# Shaping a minibinder for ribosomal protein uS17

How does a small helical protein hold on to a surface crowded with positive charge? This site on bacterial uS17, a protein of the small ribosomal subunit, combines strands rich in arginine, lysine and histidine with a loop bearing proline and leucines. A binder has to accommodate both kinds of chemistry at once.

Target sequence: MAETANVVSHSKGNRILNGEVLSNKMNKTIVVKVERTLRHPLLGKVIRRHKKYHVHDENSVAQVGDWVEIAETRPLSKTKYMTLVRVVEKQ

Starting minibinder, 90 residues: DEEELERALLRMVYREKREMEEDIEEKAKSISEYTRNSLLNGLRYLYDRVINDPLNRKEYGDRFLEFIQKIDFFLEEVDDDDDDDDDDDQ

Predicted structure:
Amino acid sequence: MAETANVVSHSKGNRILNGEVLSNKMNKTIVVKVERTLRHPLLGKVIRRHKKYHVHDENSVAQVGDWVEIAETRPLSKTKYMTLVRVVEKQ
Amino acid sequence: DEEELERALLRMVYREKREMEEDIEEKAKSISEYTRNSLLNGLRYLYDRVINDPLNRKEYGDRFLEFIQKIDFFLEEVDDDDDDDDDDDQ
């Protein structure tokens, strides 16, 4: 279990995702776009799905364009059930 | 191993249907009830065709996935302004 103390203390969620920060206009909340690829098993055609998550950023450390890790957690509001794990790459 | 690939398609469309239904419901306050029902009905129609029409399963699977992608773009354009609860996270 090679984790930072912040990951353990802030990220009790089961699922880790990566994405790009699209917005940080809201108080302690960033919008992160997570893209995943689907491949039609019979046609081989690739379709990309994307979803925007409202992610809790307690210390407001993420900026637009940053590549971040986010983790599933218990709901913090009606649309916010992810929390910021770390900023992987700053832009 | 064509049977395995068809089972993979069925599992994929089931999972993506459920996830998309959740996504639509998350945006339900931001779209009209008519629009919400139209998206859900279209999604469920294509899902049912994939499940129940093995002769055309490959083509309906393609249409299902493309419809999913179109809904993704539509829901992305629906504004995220209705997340007022953020102010409570002091």

All structures here are computed, and every verdict on binding is a prediction drawn from a modelled interface, with nothing measured. Each variant makes one swap in the incumbent, the best binder design so far.

## 1. E19→Y

E19, in the binder's first helix, forms a salt bridge with target R36. Will the modelled binding be less tight after E19→Y?

Result: Yes, it is predicted to be far less tight, and the starting design remains the incumbent. The variant cannot be placed reliably on the target. Tyrosine is bulky and neutral, so it probably cannot replace a carboxylate beside arginine.

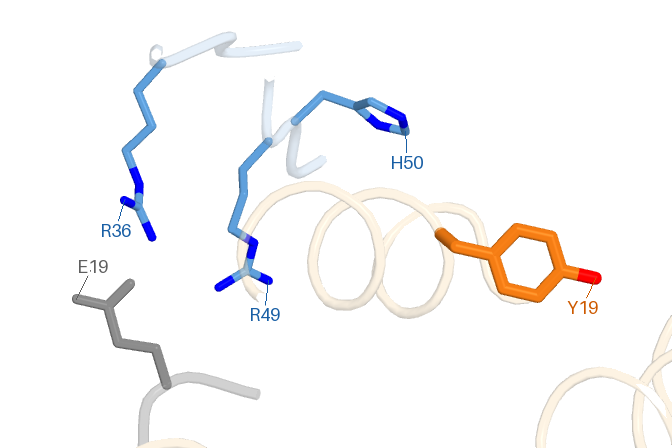
E19→Y laid onto the incumbent's pose, with the old side chain gray, the new one orange, and target R36, R49 and H50 blue. Only one of the repeated predictions is pictured each time, with dashes for its possible hydrogen bonds; the discussion ignores those that don't recur across predictions.

## 2. F73→W

In the binder's third helix, F73 rests against target H50. Does predicted binding get worse or better with F73→W?

Result: Much worse, most likely. No dependable bound arrangement emerges. Both residues are aromatic, which suggests that tryptophan's larger ring system is the difficulty.

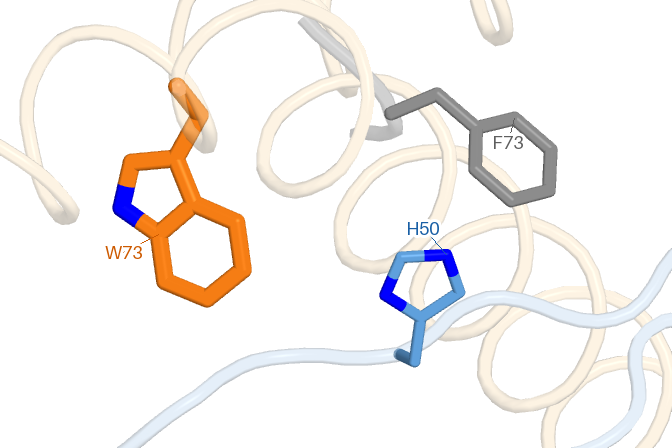
F73→W overlaid on the incumbent's pose beside target H50.

## 3. E19→D

This swap shortens the binder acid that pairs with target R36 by one carbon. Where does E19→D stand against the incumbent in predicted binding?

Result: About level, so E19 stays. The binder shifts, and D19 forms salt bridges with target R15 and R36. Taken with the tyrosine variant, this suggests that charge matters more here than exact reach.

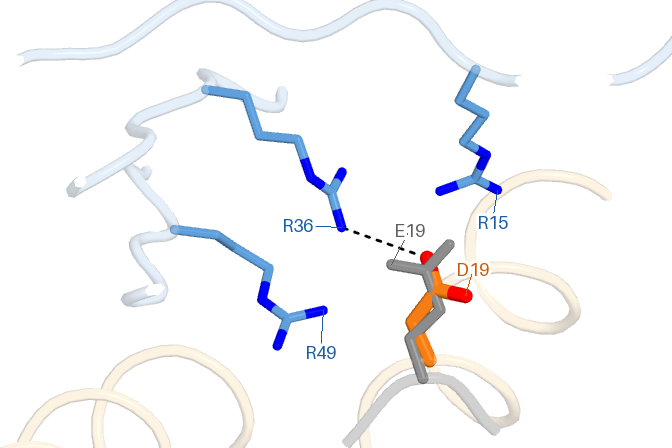
E19→D with target R15, R36 and R49.

## 4. L9→T

Binder L9, in the first helix, lies against target H40 and P41. If we make L9→T, do we lose predicted affinity?

Result: Yes, computed affinity falls sharply, and the binder's placement becomes uncertain. Threonine is shorter and more polar, and probably cannot cover the two rings as leucine does.

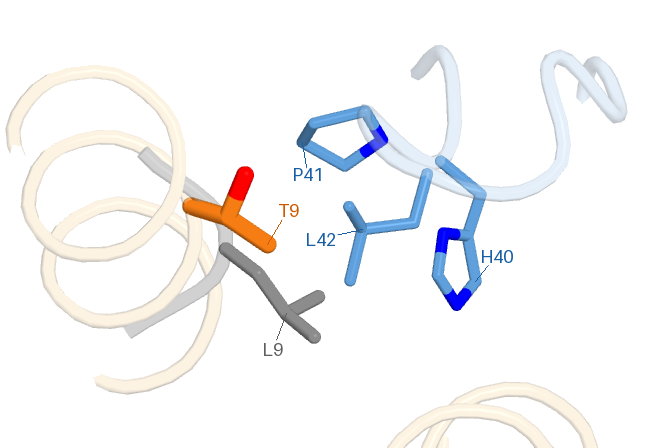
L9→T overlaid on the incumbent's pose near target H40, P41 and L42.

## 5. E76→K

E76, in the binder's third helix, makes a salt bridge with target K33 and touches target H50 and K52. Is the target expected to be held less tightly after E76→K?

Result: Yes, the predicted hold is weaker. K76 still touches target H50 but brings a positive charge close to target K33, so repulsion is a likely cause. The pose also moves: binder Q69 loses its hydrogen bond to the backbone of target R48, while binder E19 gains a salt bridge with target R15.

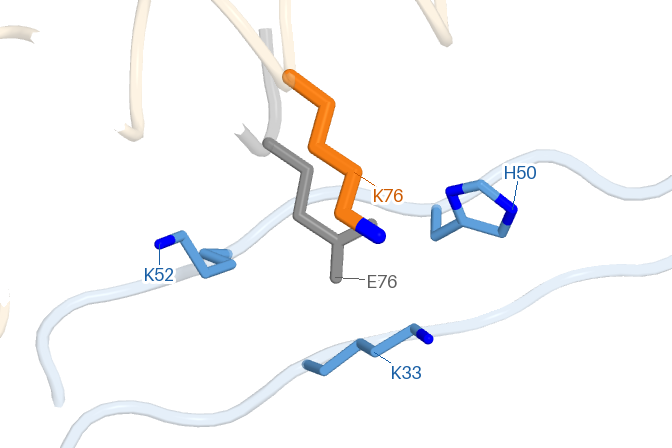
E76→K with target K33, H50 and K52.

## 6. L9→K

Here a long, charged side chain replaces the binder leucine that covers target H40 and P41. Is modelled binding worse or better with L9→K?

Result: Worse, most likely. K9 keeps only the contact with target P41, and the binder repositions. Its L10 and V13 now meet target L42, and its E16 hydrogen-bonds to target H40. However, binder L5 and A8 leave target P41, and L5 also leaves target L42. Both swaps at position 9 point to a preference for a nonpolar side chain.

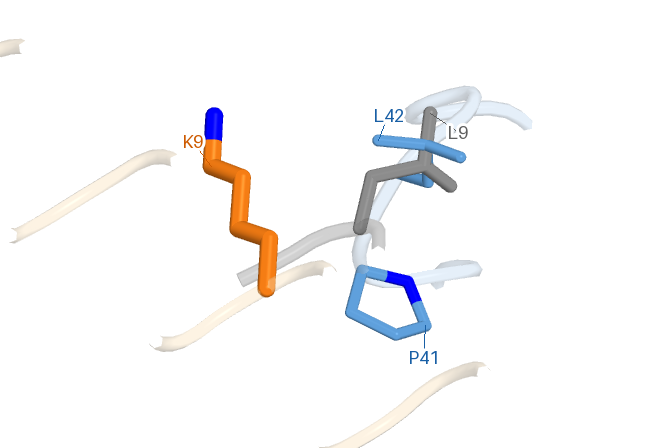
L9→K near target P41 and L42, with the old binder laid onto the new pose.

## 7. E76→L

This swap removes the charge from binder E76, which pairs with target K33 and lies along target H50 and K52. Where does E76→L place in predicted binding?

Result: Ahead of the incumbent, which it replaces. In a shifted pose, L76 packs against target H50 and K52 and makes a backbone hydrogen bond to the latter. The salt bridge appears dispensable. Leucine may suit the histidine ring and the lysine's hydrocarbon stem, since even charged residues offer nonpolar surface.

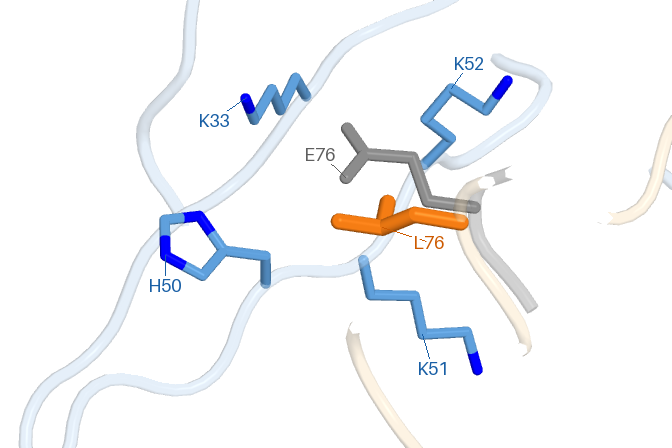
E76→L with target K33, H50, K51 and K52.

## 8. K58→S

K58, in the binder's third helix, makes a backbone hydrogen bond to target H40 and leans on target L42 and L43. Does K58→S cost predicted affinity?

Result: Yes, a great deal, and the modelling yields no trustworthy complex. Serine could offer the same backbone bond, so the likelier loss is the packing of lysine's long stem against the leucines.

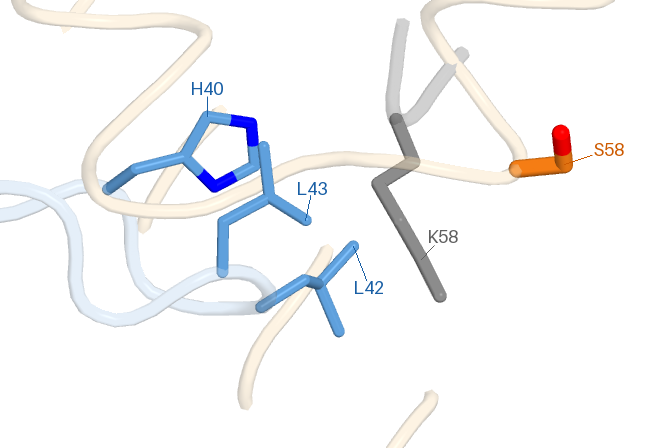
K58→S overlaid on the incumbent's pose near target H40, L42 and L43.

## 9. Q69→W

Binder Q69, midway along the third helix, sits against target I47. Will the modelled grip loosen after Q69→W?

Result: Yes, it is predicted to loosen. W69 still touches target I47, so the contacts do not explain the decline.

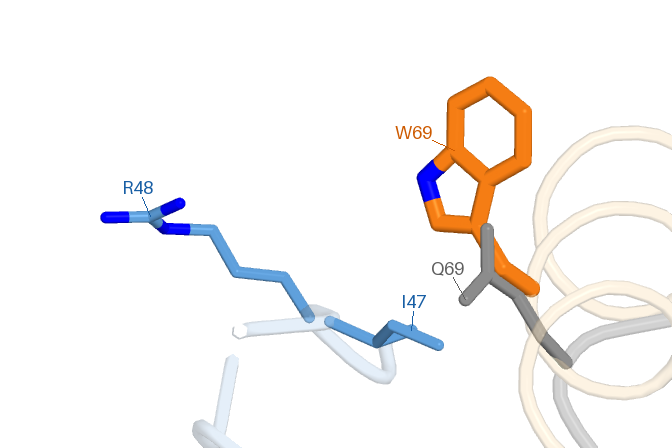
Q69→W with target I47 and R48.

## 10. L76→F

The incumbent's L76 contacts target H50 and K52, with a backbone hydrogen bond to the latter. Does L76→F make predicted binding worse or better?

Result: Most likely neither, and L76 stays. F76 keeps those contacts and also reaches target L22, K33 and K51, while binder E19 gains a salt bridge with target R49. Either hydrophobic residue seems to serve, and touching more of the target brings no clear advantage.

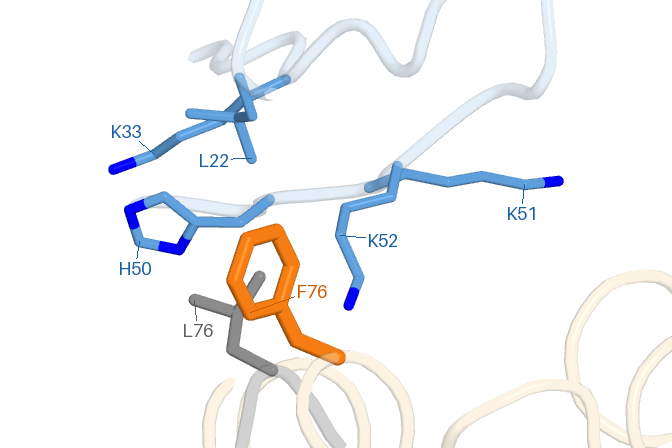
L76→F with target L22, K33, H50, K51 and K52.

## 11. D72→W

D72, in the binder's third helix, nestles against target R49 and H50, forming a salt bridge with the arginine and a hydrogen bond to the histidine's backbone. How does D72→W compare with the incumbent in predicted binding?

Result: It falls far behind, with no reliable position on the target. Tryptophan lacks the carboxylate that makes both polar links, and its bulk may also crowd the strand.

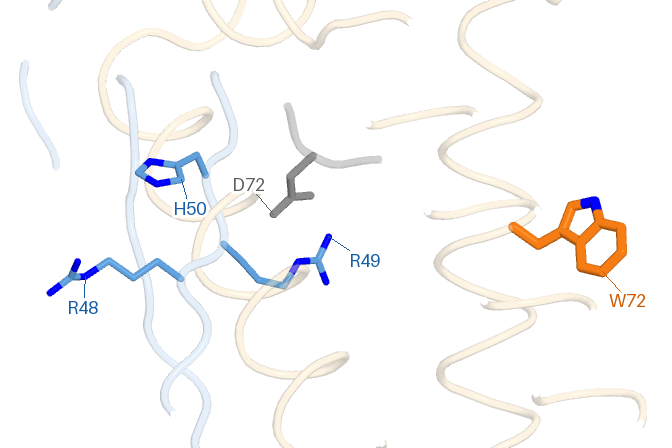
D72→W overlaid on the incumbent's pose near target R48, R49 and H50.

## 12. L65→F

Binder L65, also in the third helix, touches target H40 and I47. If we make L65→F, does computed affinity drop?

Result: No, we gain predicted affinity, and the new incumbent carries F65 along with L76. F65 touches the same two target residues. Its broad, flat ring may fill the space beside them more fully.

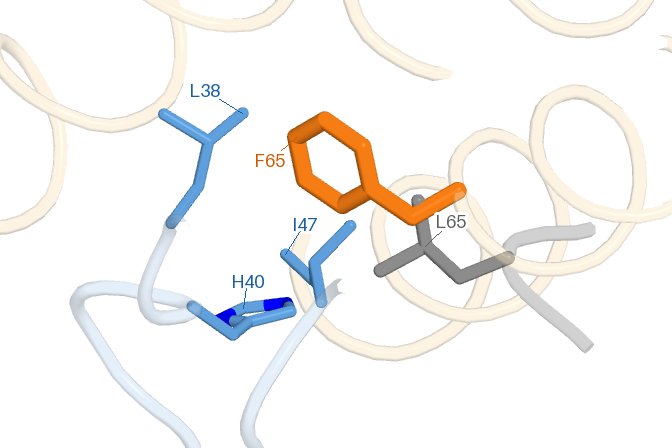
L65→F with target L38, H40 and I47.

## 13. D72→F

Binder D72 still packs against target R49 and H50, pairing with the first and hydrogen-bonding to the backbone of the second. Should we expect looser binding after D72→F?

Result: Yes, far looser binding is predicted, and the complex cannot be modelled with any assurance. Two aromatic replacements now fare alike, suggesting a need for a small acid, though neither separates lost charge from added bulk.

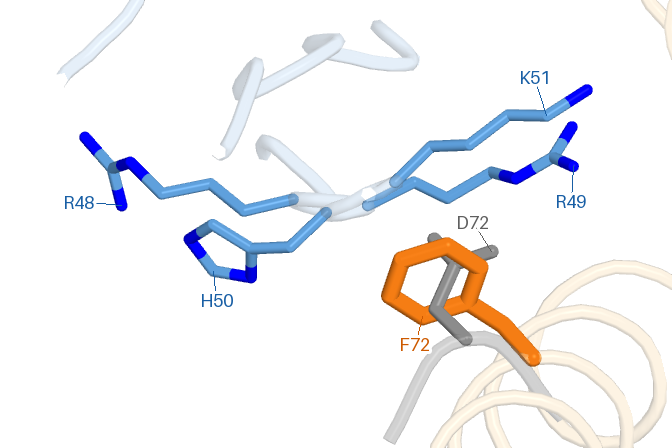
D72→F overlaid on the incumbent's pose near target R48, R49, H50 and K51.

## 14. Q90→F

Q90 ends the binder's tail and has no lasting contact with the target. Does modelled binding worsen or improve with Q90→F?

Result: Most likely neither, so the swap is not kept. F90 finds no steady partner either, presumably because it lies outside the interface.

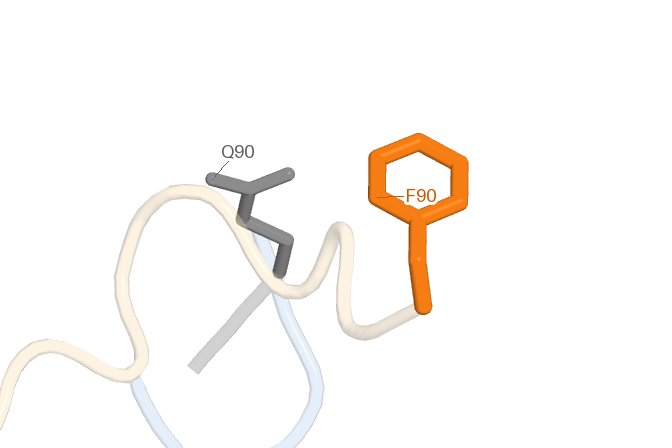
Q90→F with the old binder laid onto the new pose and no target residue near enough to draw.

## 15. D81→E

D81, in the binder's acidic tail, has no consistent partner on the target. Where does D81→E stand in predicted binding?

Result: Roughly level with the incumbent, which stays. E81 just grazes target K25, probably too lightly to matter.

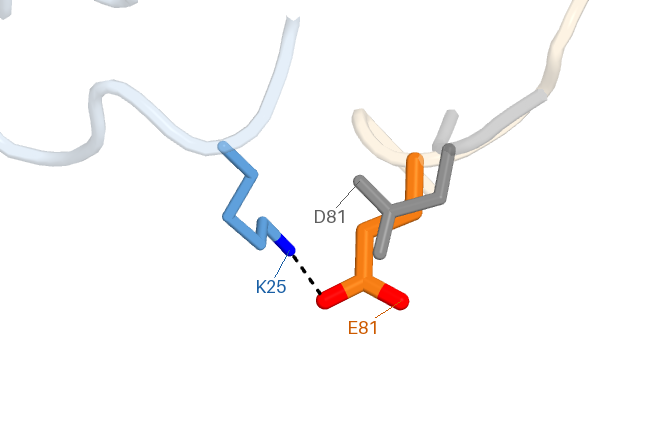
D81→E with target K25.

## 16. I68→L

I68, in the binder's third helix, presses against target R49. Do we give up predicted affinity with I68→L?

Result: No, computed affinity rises, and L68 joins F65 and L76 in the incumbent. L68 still meets target R49, while binder D23 loses its salt bridge to that arginine. These contacts do not account for the gain, though leucine's different branching may suit the helix better.

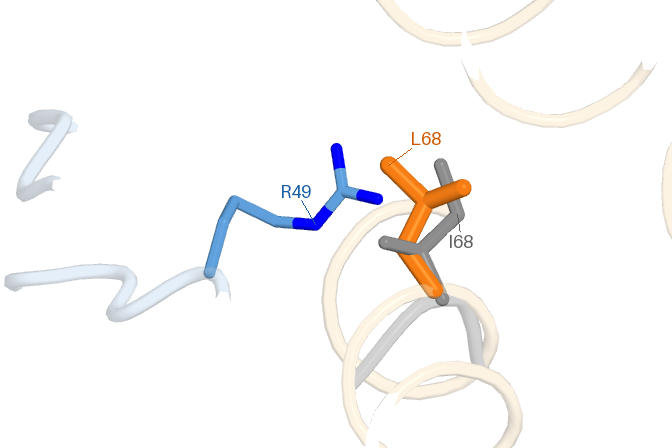
I68→L with target R49.

## 17. V78→L

Binder V78, in the loop after the third helix, makes a backbone hydrogen bond to target K52. Will the target be bound less tightly in the model after V78→L?

Result: Yes, far less tightly by this prediction, and no credible placement is found. A backbone bond alone does not explain why the side chain matters. Perhaps compact, branched valine favors the extended shape that lines this bond up.

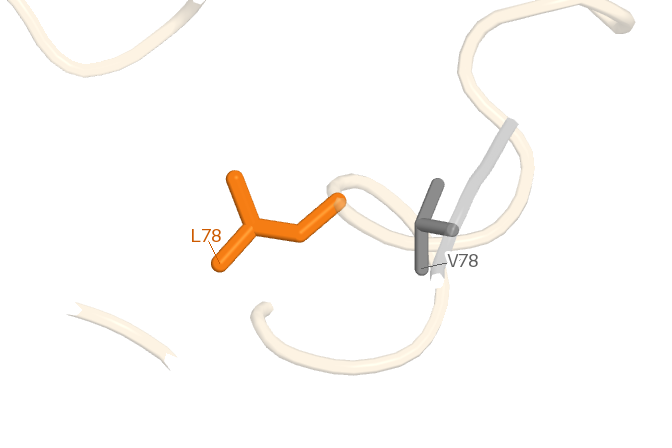
V78→L overlaid on the incumbent's pose, with no target residue near enough to draw.

## What this target wants from a binder

The best design overall carries L65→F, I68→L and E76→L. It is predicted to bind far better than the starting design, and its interface is modelled with confidence.

Final sequence: DEEELERALLRMVYREKREMEEDIEEKAKSISEYTRNSLLNGLRYLYDRVINDPLNRKEYGDRFFEFLQKIDFFLLEVDDDDDDDDDDDQ

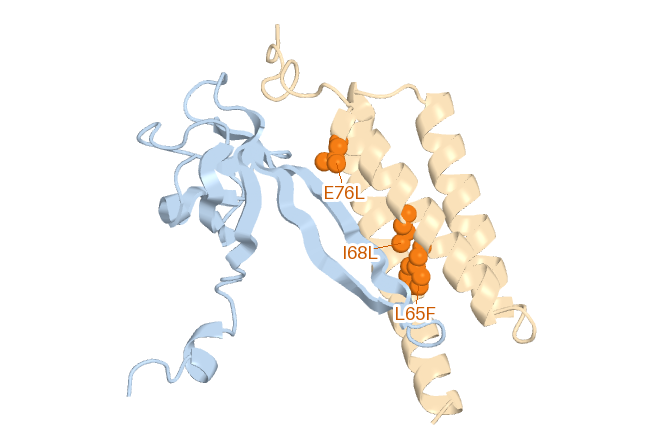
The whole final complex, with the target pale blue, the binder pale orange, and the side chains that differ from the start as orange spheres.

Around target H40, P41, L42, L43 and I47, the predictions favor nonpolar packing from the binder: leucine at 9, a long stem such as lysine's at 58, and phenylalanine at 65. Along the target strand from R49 to K52, they favor leucine at binder position 68, phenylalanine at 73, leucine or phenylalanine at 76, and valine at 78.

Opposite the arginines, they favor acids: glutamate or aspartate at binder position 19 for target R36, and aspartate at 72 for target R49. Binder E16, D23, E26, D62, E66 and D80 also form modelled salt bridges, though no swap tests them.

The predictions argue against aromatic rings at binder positions 19 and 72, threonine or lysine at 9, serine at 58, tryptophan at 69 or 73, lysine at 76, and leucine at 78. Overall, they favor well-placed acids interspersed with hydrophobic side chains sized to fit, even where the target's surface is positively charged.